Reshaping a minibinder for RadC

An arginine sits near the start of a helix in RadC, a DNA repair protein from Actinomycetota. Along with a nearby lysine and several greasy side chains, it forms the site facing our 70-residue helical minibinder. All structures and binding effects here are computed, not measured.

The target, possibly a single domain of RadC: MDSEKVPRNGEGKIKYIQKLSLSVLRENTATRYQEISGPEDVYKLPFVQELAFLDRESFICIHLNTKHRAISYEVVSIGSLNSSVVHPREIFKGAILANAAAVILCHNHPSGDPTPSVEDVVVTGRIRDAGKIVGIEVLDHIVVGEKSFASLKEQEWM

The starting binder: SEKEEKKKIVKKYFKRLKERGKELRENGTEEEIEMLKEIVVDFFEDFKEDGLPPISEEELSEFLDELVKN

The two are predicted to dock like this:
């Protein structure tokens, strides 16, 4: 069974949630950022720093050009992080529209503990696998906590 | 317009997907080809729903027919 196309009970509700998340799409912003060479560079981005203050999980997808500079980002989901809400189709639709060469995934833990969960790892793997097929690489997934972060790539979860 | 620019971006990306399909036909697995087919259909439907059709339905059918392991 292809998990990307799995219909489920309540499919209409899932579609509405996904569409609402996608409607918070951010276009290419005017400000170009420095080349990202490591997870600290991601963490320093102003819009990533803002995640630490949120009282709910917010999942964003950062769009990069071929030189690994951030050119835009999109808020993909607010709330629970699971496969029916954070789906590869929604990630890569936004990335395609942004003309991204690569993406970095980022979300926060309101608890302040940036330790990746099992679901964070599973979702990341699904998105990375789809990225390989569509030709848009997923470089890392950064989990933002209170004044700290975790990189799934550095911790060898991806 | 902004919508016209997005249409150009989406069409350009579908052209790249066709090139990706050629690579998979030559050196990919049947599973990879099937995954690309599913992704192409999903993106086509999503972009069509948003008013950004990347290609015609006839072009989609031709593309999918070409995604057959050599």

Each round makes substitutions in the best design so far and is compared with it. Substituted residues always belong to the binder.

1. What do Y13→S and E32→F do? Predicted binding is much weaker. In the first helix, Y13 packs against target I96 and hydrogen-bonds to the backbone of V134, while E32, in the second, rests on target I133. Serine lacks tyrosine's reach, but the variant has no reliable pose to show which change matters.

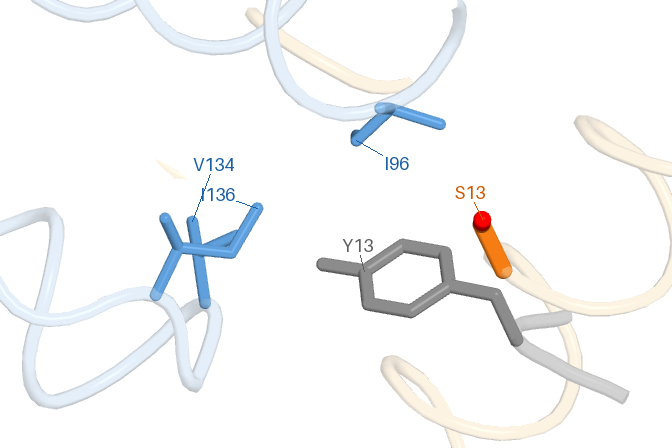
Y13→S near target I96, V134 and I136, with the old side chain gray, the new one orange and target residues blue. Here and below, any dashes link polar atoms that lie close in one sampled model; the text follows the consensus of the predictions, so the two can differ.

2. How about R20→F with E49→D? The pair weakens predicted binding. R20, in the first helix, hydrogen-bonds to the backbone of target K132 and I133. Phenylalanine packs on I133 but cannot donate those bonds, the likely cost, since position 49 has no steady target contact either way.

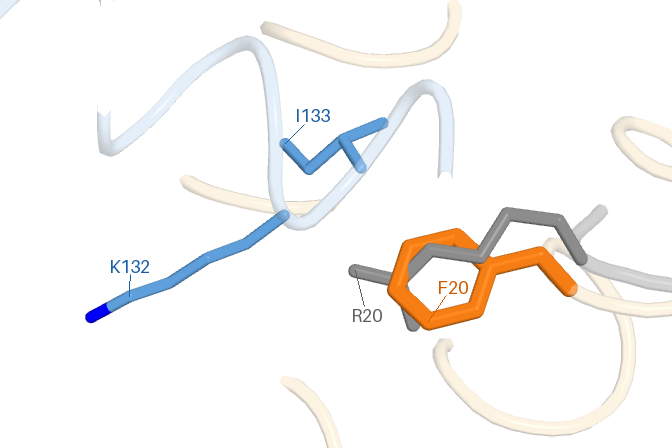
R20→F beside target K132 and I133.

3. What follows from E2→F, R20→G and F47→L? Predicted binding falls sharply, and no convincing pose emerges. Glycine removes R20's hydrogen-bonding side chain and may loosen the helix. Leucine replaces a ring that covers target K93, I96 and L97. Either could matter more than E2, which has no lasting contact.

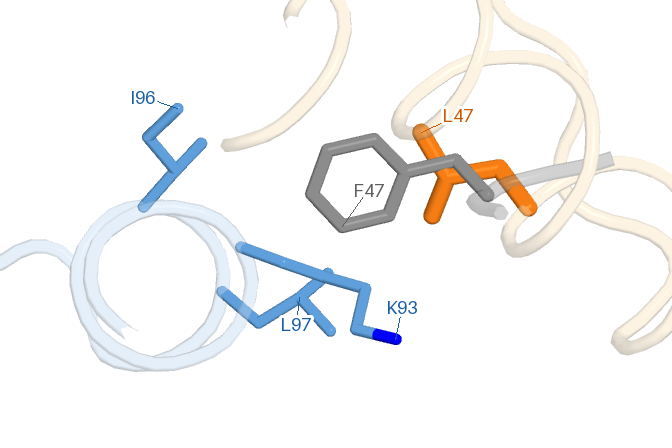
F47→L beside target K93, I96 and L97.

4. How does the second helix take L36→W, D42→R and D46→Y? Predicted binding is far weaker, with the pose uncertain. Originally L36 touches target I133, D42 forms a salt bridge with R89, and D46 lies against K93. Trading both acids for a base and a ring plausibly suits that positive patch poorly.

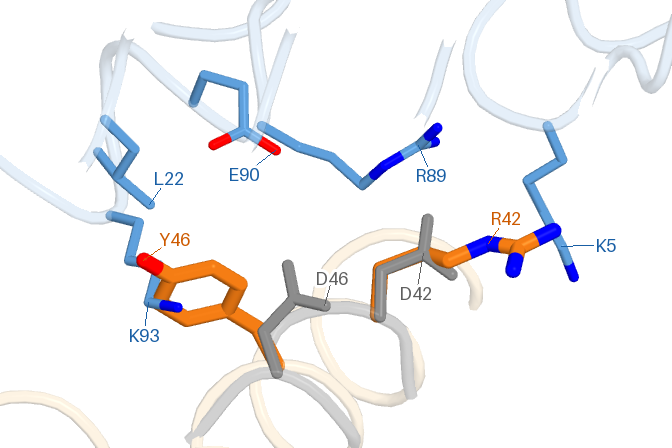
D46→Y and D42→R laid onto the earlier pose, near target R89, E90 and K93.

5. What about two tyrosines, R20→Y and E32→Y? They give much weaker predicted binding and no dependable pose. Both original residues meet target I133. The rings may crowd that spot, and tyrosine probably cannot reproduce arginine's bonds to the target backbone.

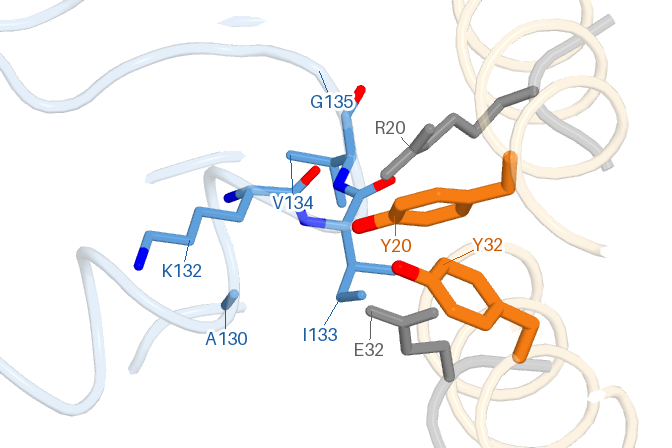
R20→Y and E32→Y laid onto the earlier pose, near target K132, I133 and V134.

6. Where do I39→V, D42→K and D46→Y lead? Predicted binding drops a long way, leaving the pose unresolved. Valine shortens a side chain that packs on target I133 and V134. As in round 4, a positive charge replaces R89's partner and D46 is lost, so repulsion is a suspect, though never tested alone.

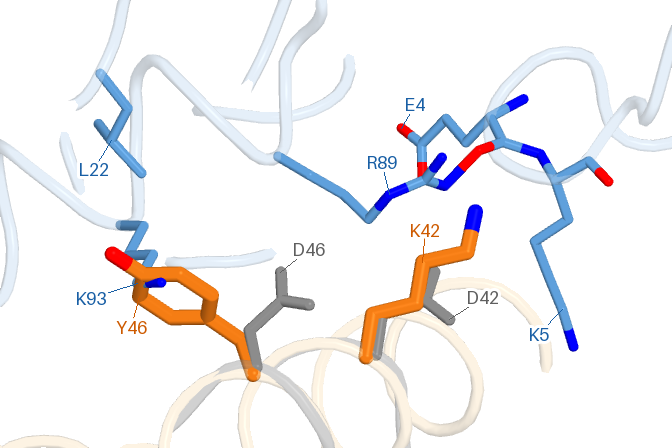
D46→Y and D42→K laid onto the earlier pose, near target R89 and K93.

7. What happens with L17→A, L36→K and E49→D? Predicted binding is much weaker, and the binder's placement is unclear. L17 only grazes target V134, but may also support the binder's own fold. Lysine at 36 puts a charge where leucine meets the nonpolar target I133, a probable mismatch.

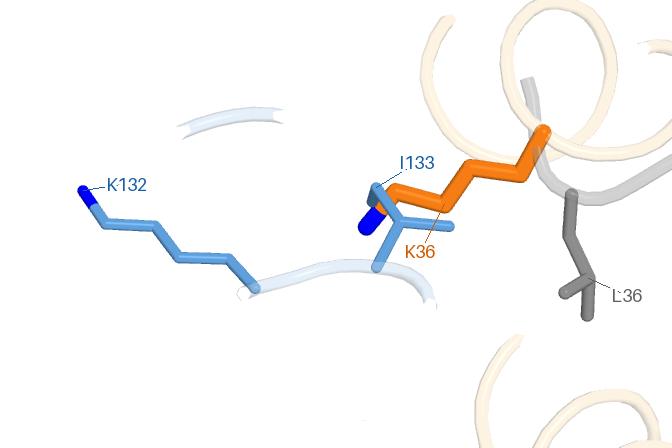
L36→K laid onto the earlier pose, near target K132 and I133.

8. And M35→K with K37→A? Predicted binding is weaker, without a trustworthy pose. M35 rests on target I133, whereas K37 makes no steady contact. A charge beside that isoleucine may be unwelcome, though the two effects cannot be separated.

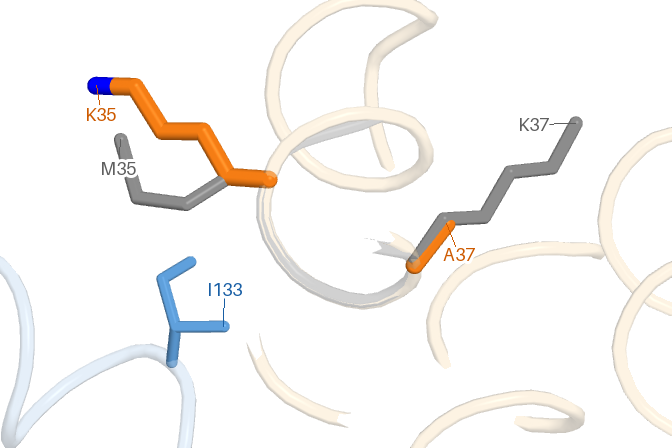
M35→K and K37→A laid onto the earlier pose, with target I133.

9. What comes of Y13→F and I39→K? Predicted binding is about the same, but the pose is different. F13 now packs on target P116, S117, V118, V121 and W157, and K39 has none of isoleucine's steady contacts. The tie therefore says little about what the original site tolerates, and the starting design stays.

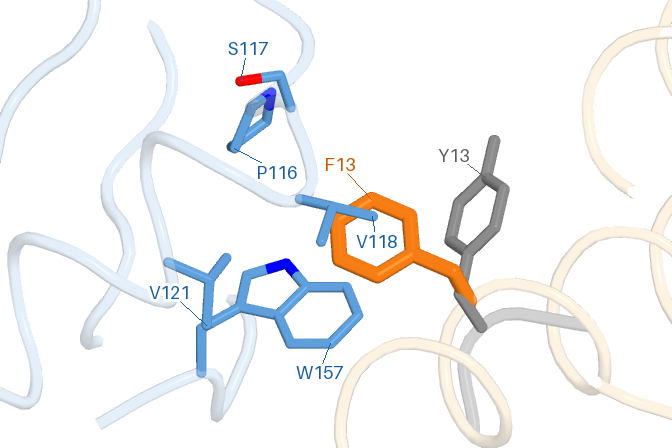
Y13→F with the old binder laid onto the new pose, near target P116, S117, V118, V121 and W157.

10. How do L36→F, I39→L and D42→L fare? Predicted binding is stronger, making this the best design so far. F36 keeps the contact with target I133, L39 packs on V134, and L42 lies against R89, giving up the salt bridge. Arginine's long hydrocarbon stem can make a good neighbor for leucine, so better nonpolar packing may explain the trio's shared gain.

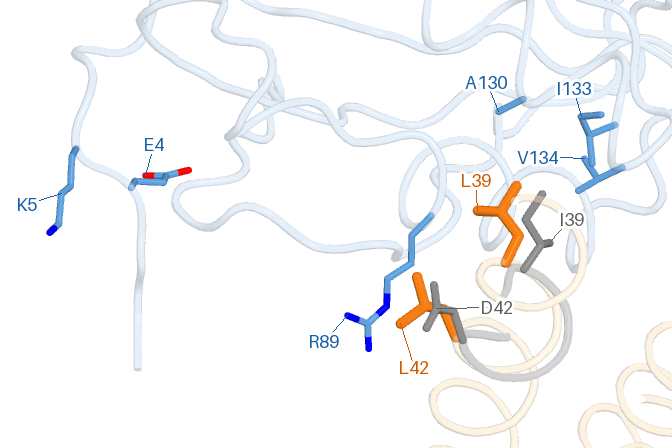
I39→L and D42→L near target R89, A130, I133 and V134.

11. What is the effect of L17→R, L39→E and D50→Y? Much weaker binding is predicted, with no settled pose. Both leucines pack on target V134, and D50 forms a salt bridge with K93. The variant probably suffers from bringing charges to a greasy spot while removing one that has a partner.

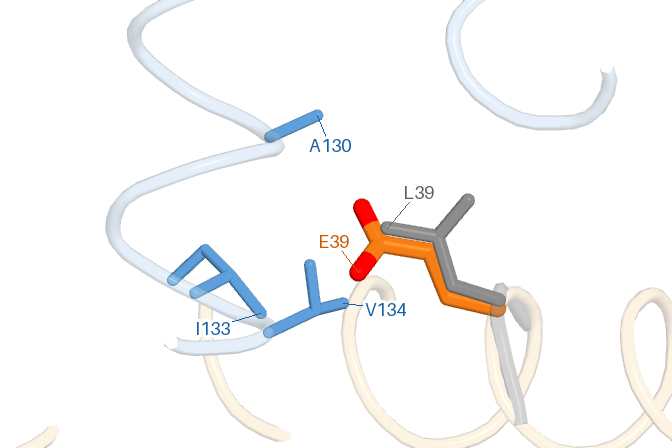
L39→E laid onto the earlier pose, near target A130, I133 and V134.

12. What about Y13→N, F43→L and P53→L? Predicted binding strengthens, and all three are carried forward. N13 stays on target I96 and hydrogen-bonds to N99 instead of the V134 backbone. L43 packs on target R89 and K93, where phenylalanine touched R89, F92, I96 and V134. Loop position 53 remains without steady contact. Binder R20 also gains packing on V134, and L39 on P88 and R89, suggesting that smaller side chains let the helices settle differently.

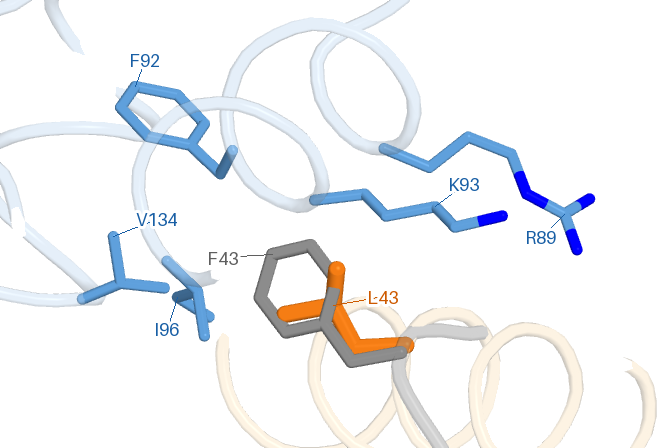
F43→L among target R89, F92, K93, I96 and V134.

13. How do F36→V, L39→Q and L42→A play out? Predicted binding is far weaker, and no pose is convincing. The original three cover target I133, V134, P88 and R89. Shrinking two and making the third polar likely strips away too much nonpolar surface.

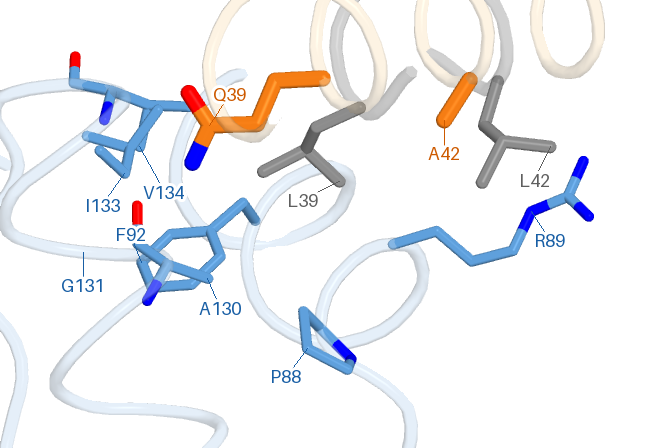
L39→Q and L42→A laid onto the earlier pose, near target P88, R89, I133 and V134.

14. What do R25→K and M35→A bring? Stronger predicted binding, so this becomes the best design so far. Position 25 has no steady target contact before or after. M35 packs on target D129 and I133, while alanine merely brushes I133. Alanine favors helices, which might help, but the contacts do not explain the gain.

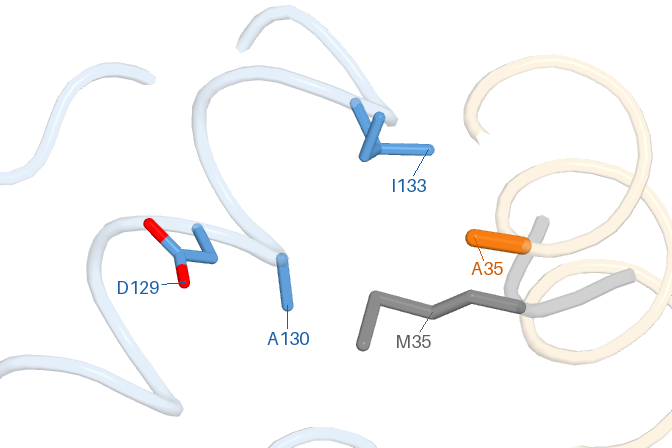
M35→A near target D129, A130 and I133.

15. Where do I9→L, A35→G and F36→L leave things? Predicted binding weakens. Position 9 keeps target N99 but loses L97, position 36 keeps I133 but loses V134, and G35 still only skims I133. Binder N13 loses its bond to N99, and R20 and E32 lose packing. New contacts, from binder R16 to the V134 backbone and L52 to L97, apparently do not compensate. Glycine may also destabilize the helix.

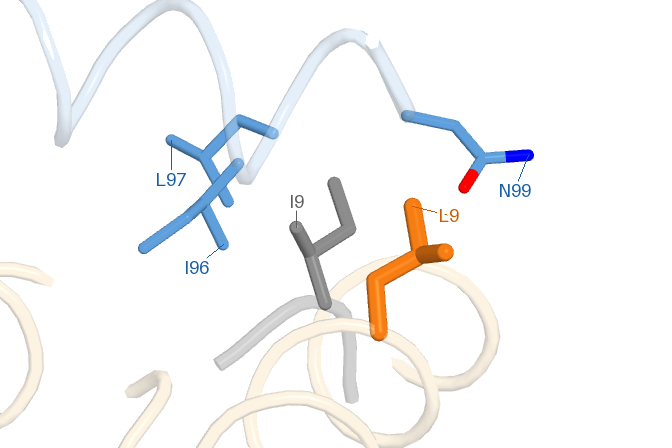
I9→L near target I96, L97 and N99.

16. How about I9→T with K11→Q? Predicted binding is essentially unchanged, and neither is kept. T9 touches target N99 but no longer L97, position 11 remains out of steady contact, and binder L43 loses a contact it has picked up with target F92. Those contacts seem dispensable here.

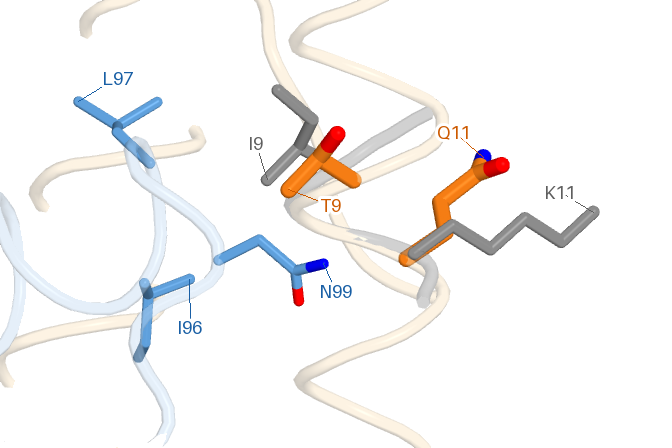
I9→T and K11→Q, with target I96, L97 and N99.

17. What changes with E5→R and L60→F? Predicted binding holds level, so the best design so far stands. Neither position, in the first and third helices respectively, touches the target steadily before or after. Binder L43 again slips off target F92 at no evident cost.

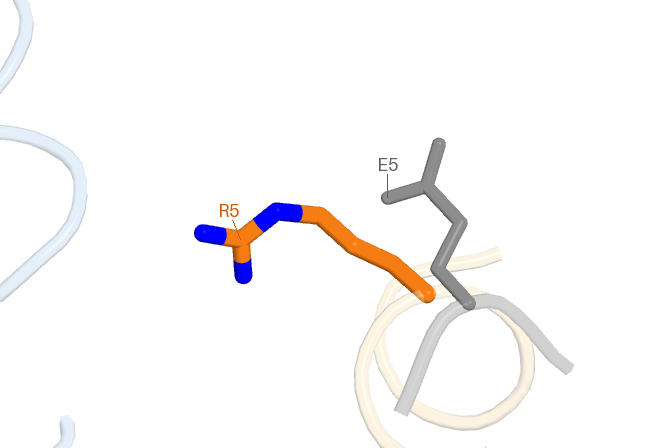
E5→R, with no target residue close enough to draw.

18. What does I9→T do alongside K12→M? Predicted binding is about the same, and the pair is set aside. Here T9 retains both target L97 and N99, position 12 only grazes N99 either way, and binder R16 gains a hydrogen bond to N99. Threonine, branched like isoleucine, appears an adequate stand-in.

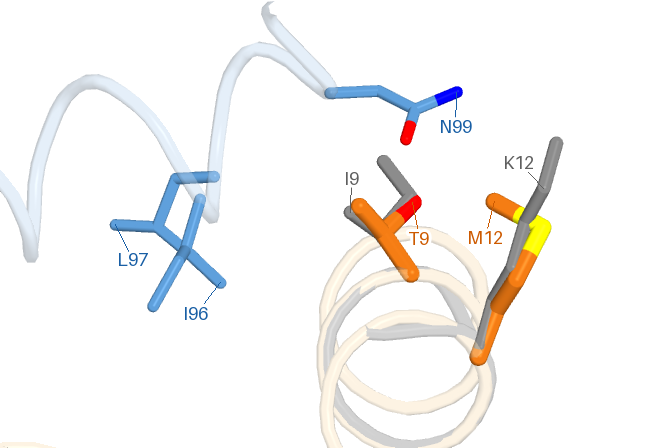
I9→T and K12→M, with target I96, L97 and N99.

The best design overall comes from round 14 and includes the substitutions of rounds 10 and 12. Its modelled interface is confident, and its predicted binding is much stronger than the starting binder's.

The final binder: SEKEEKKKIVKKNFKRLKERGKELKENGTEEEIEAFKELVVLLFEDFKEDGLLPISEEELSEFLDELVKN

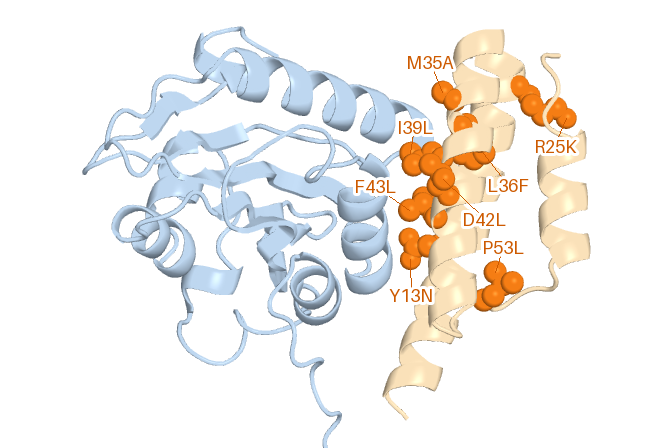
The final complex, with the target pale blue, the binder pale orange and side chains that differ from the start as orange spheres.

So what does RadC want? The predictions favor nonpolar side chains from the binder's second helix: F36 on target I133 and V134, L39 on P88, R89 and V134, leucines at 42 and 43 along R89, and F47 across K93, I96 and L97. Acids complete that face, with D46 pairing with target R89, despite nearby E90, and D50 with K93. From the first helix, the predictions favor R20 bonding to the target backbone at K132 and I133, L17 against V134, and N13 bonding to N99. Position 9 accepts isoleucine or threonine, and alanine is enough at 35.

They argue against replacing R20 with a ring or glycine, putting positive charge at 42, bringing charged side chains up to target I133 and V134, or thinning the nonpolar face. Since every substitution came in a group, these preferences remain inferences.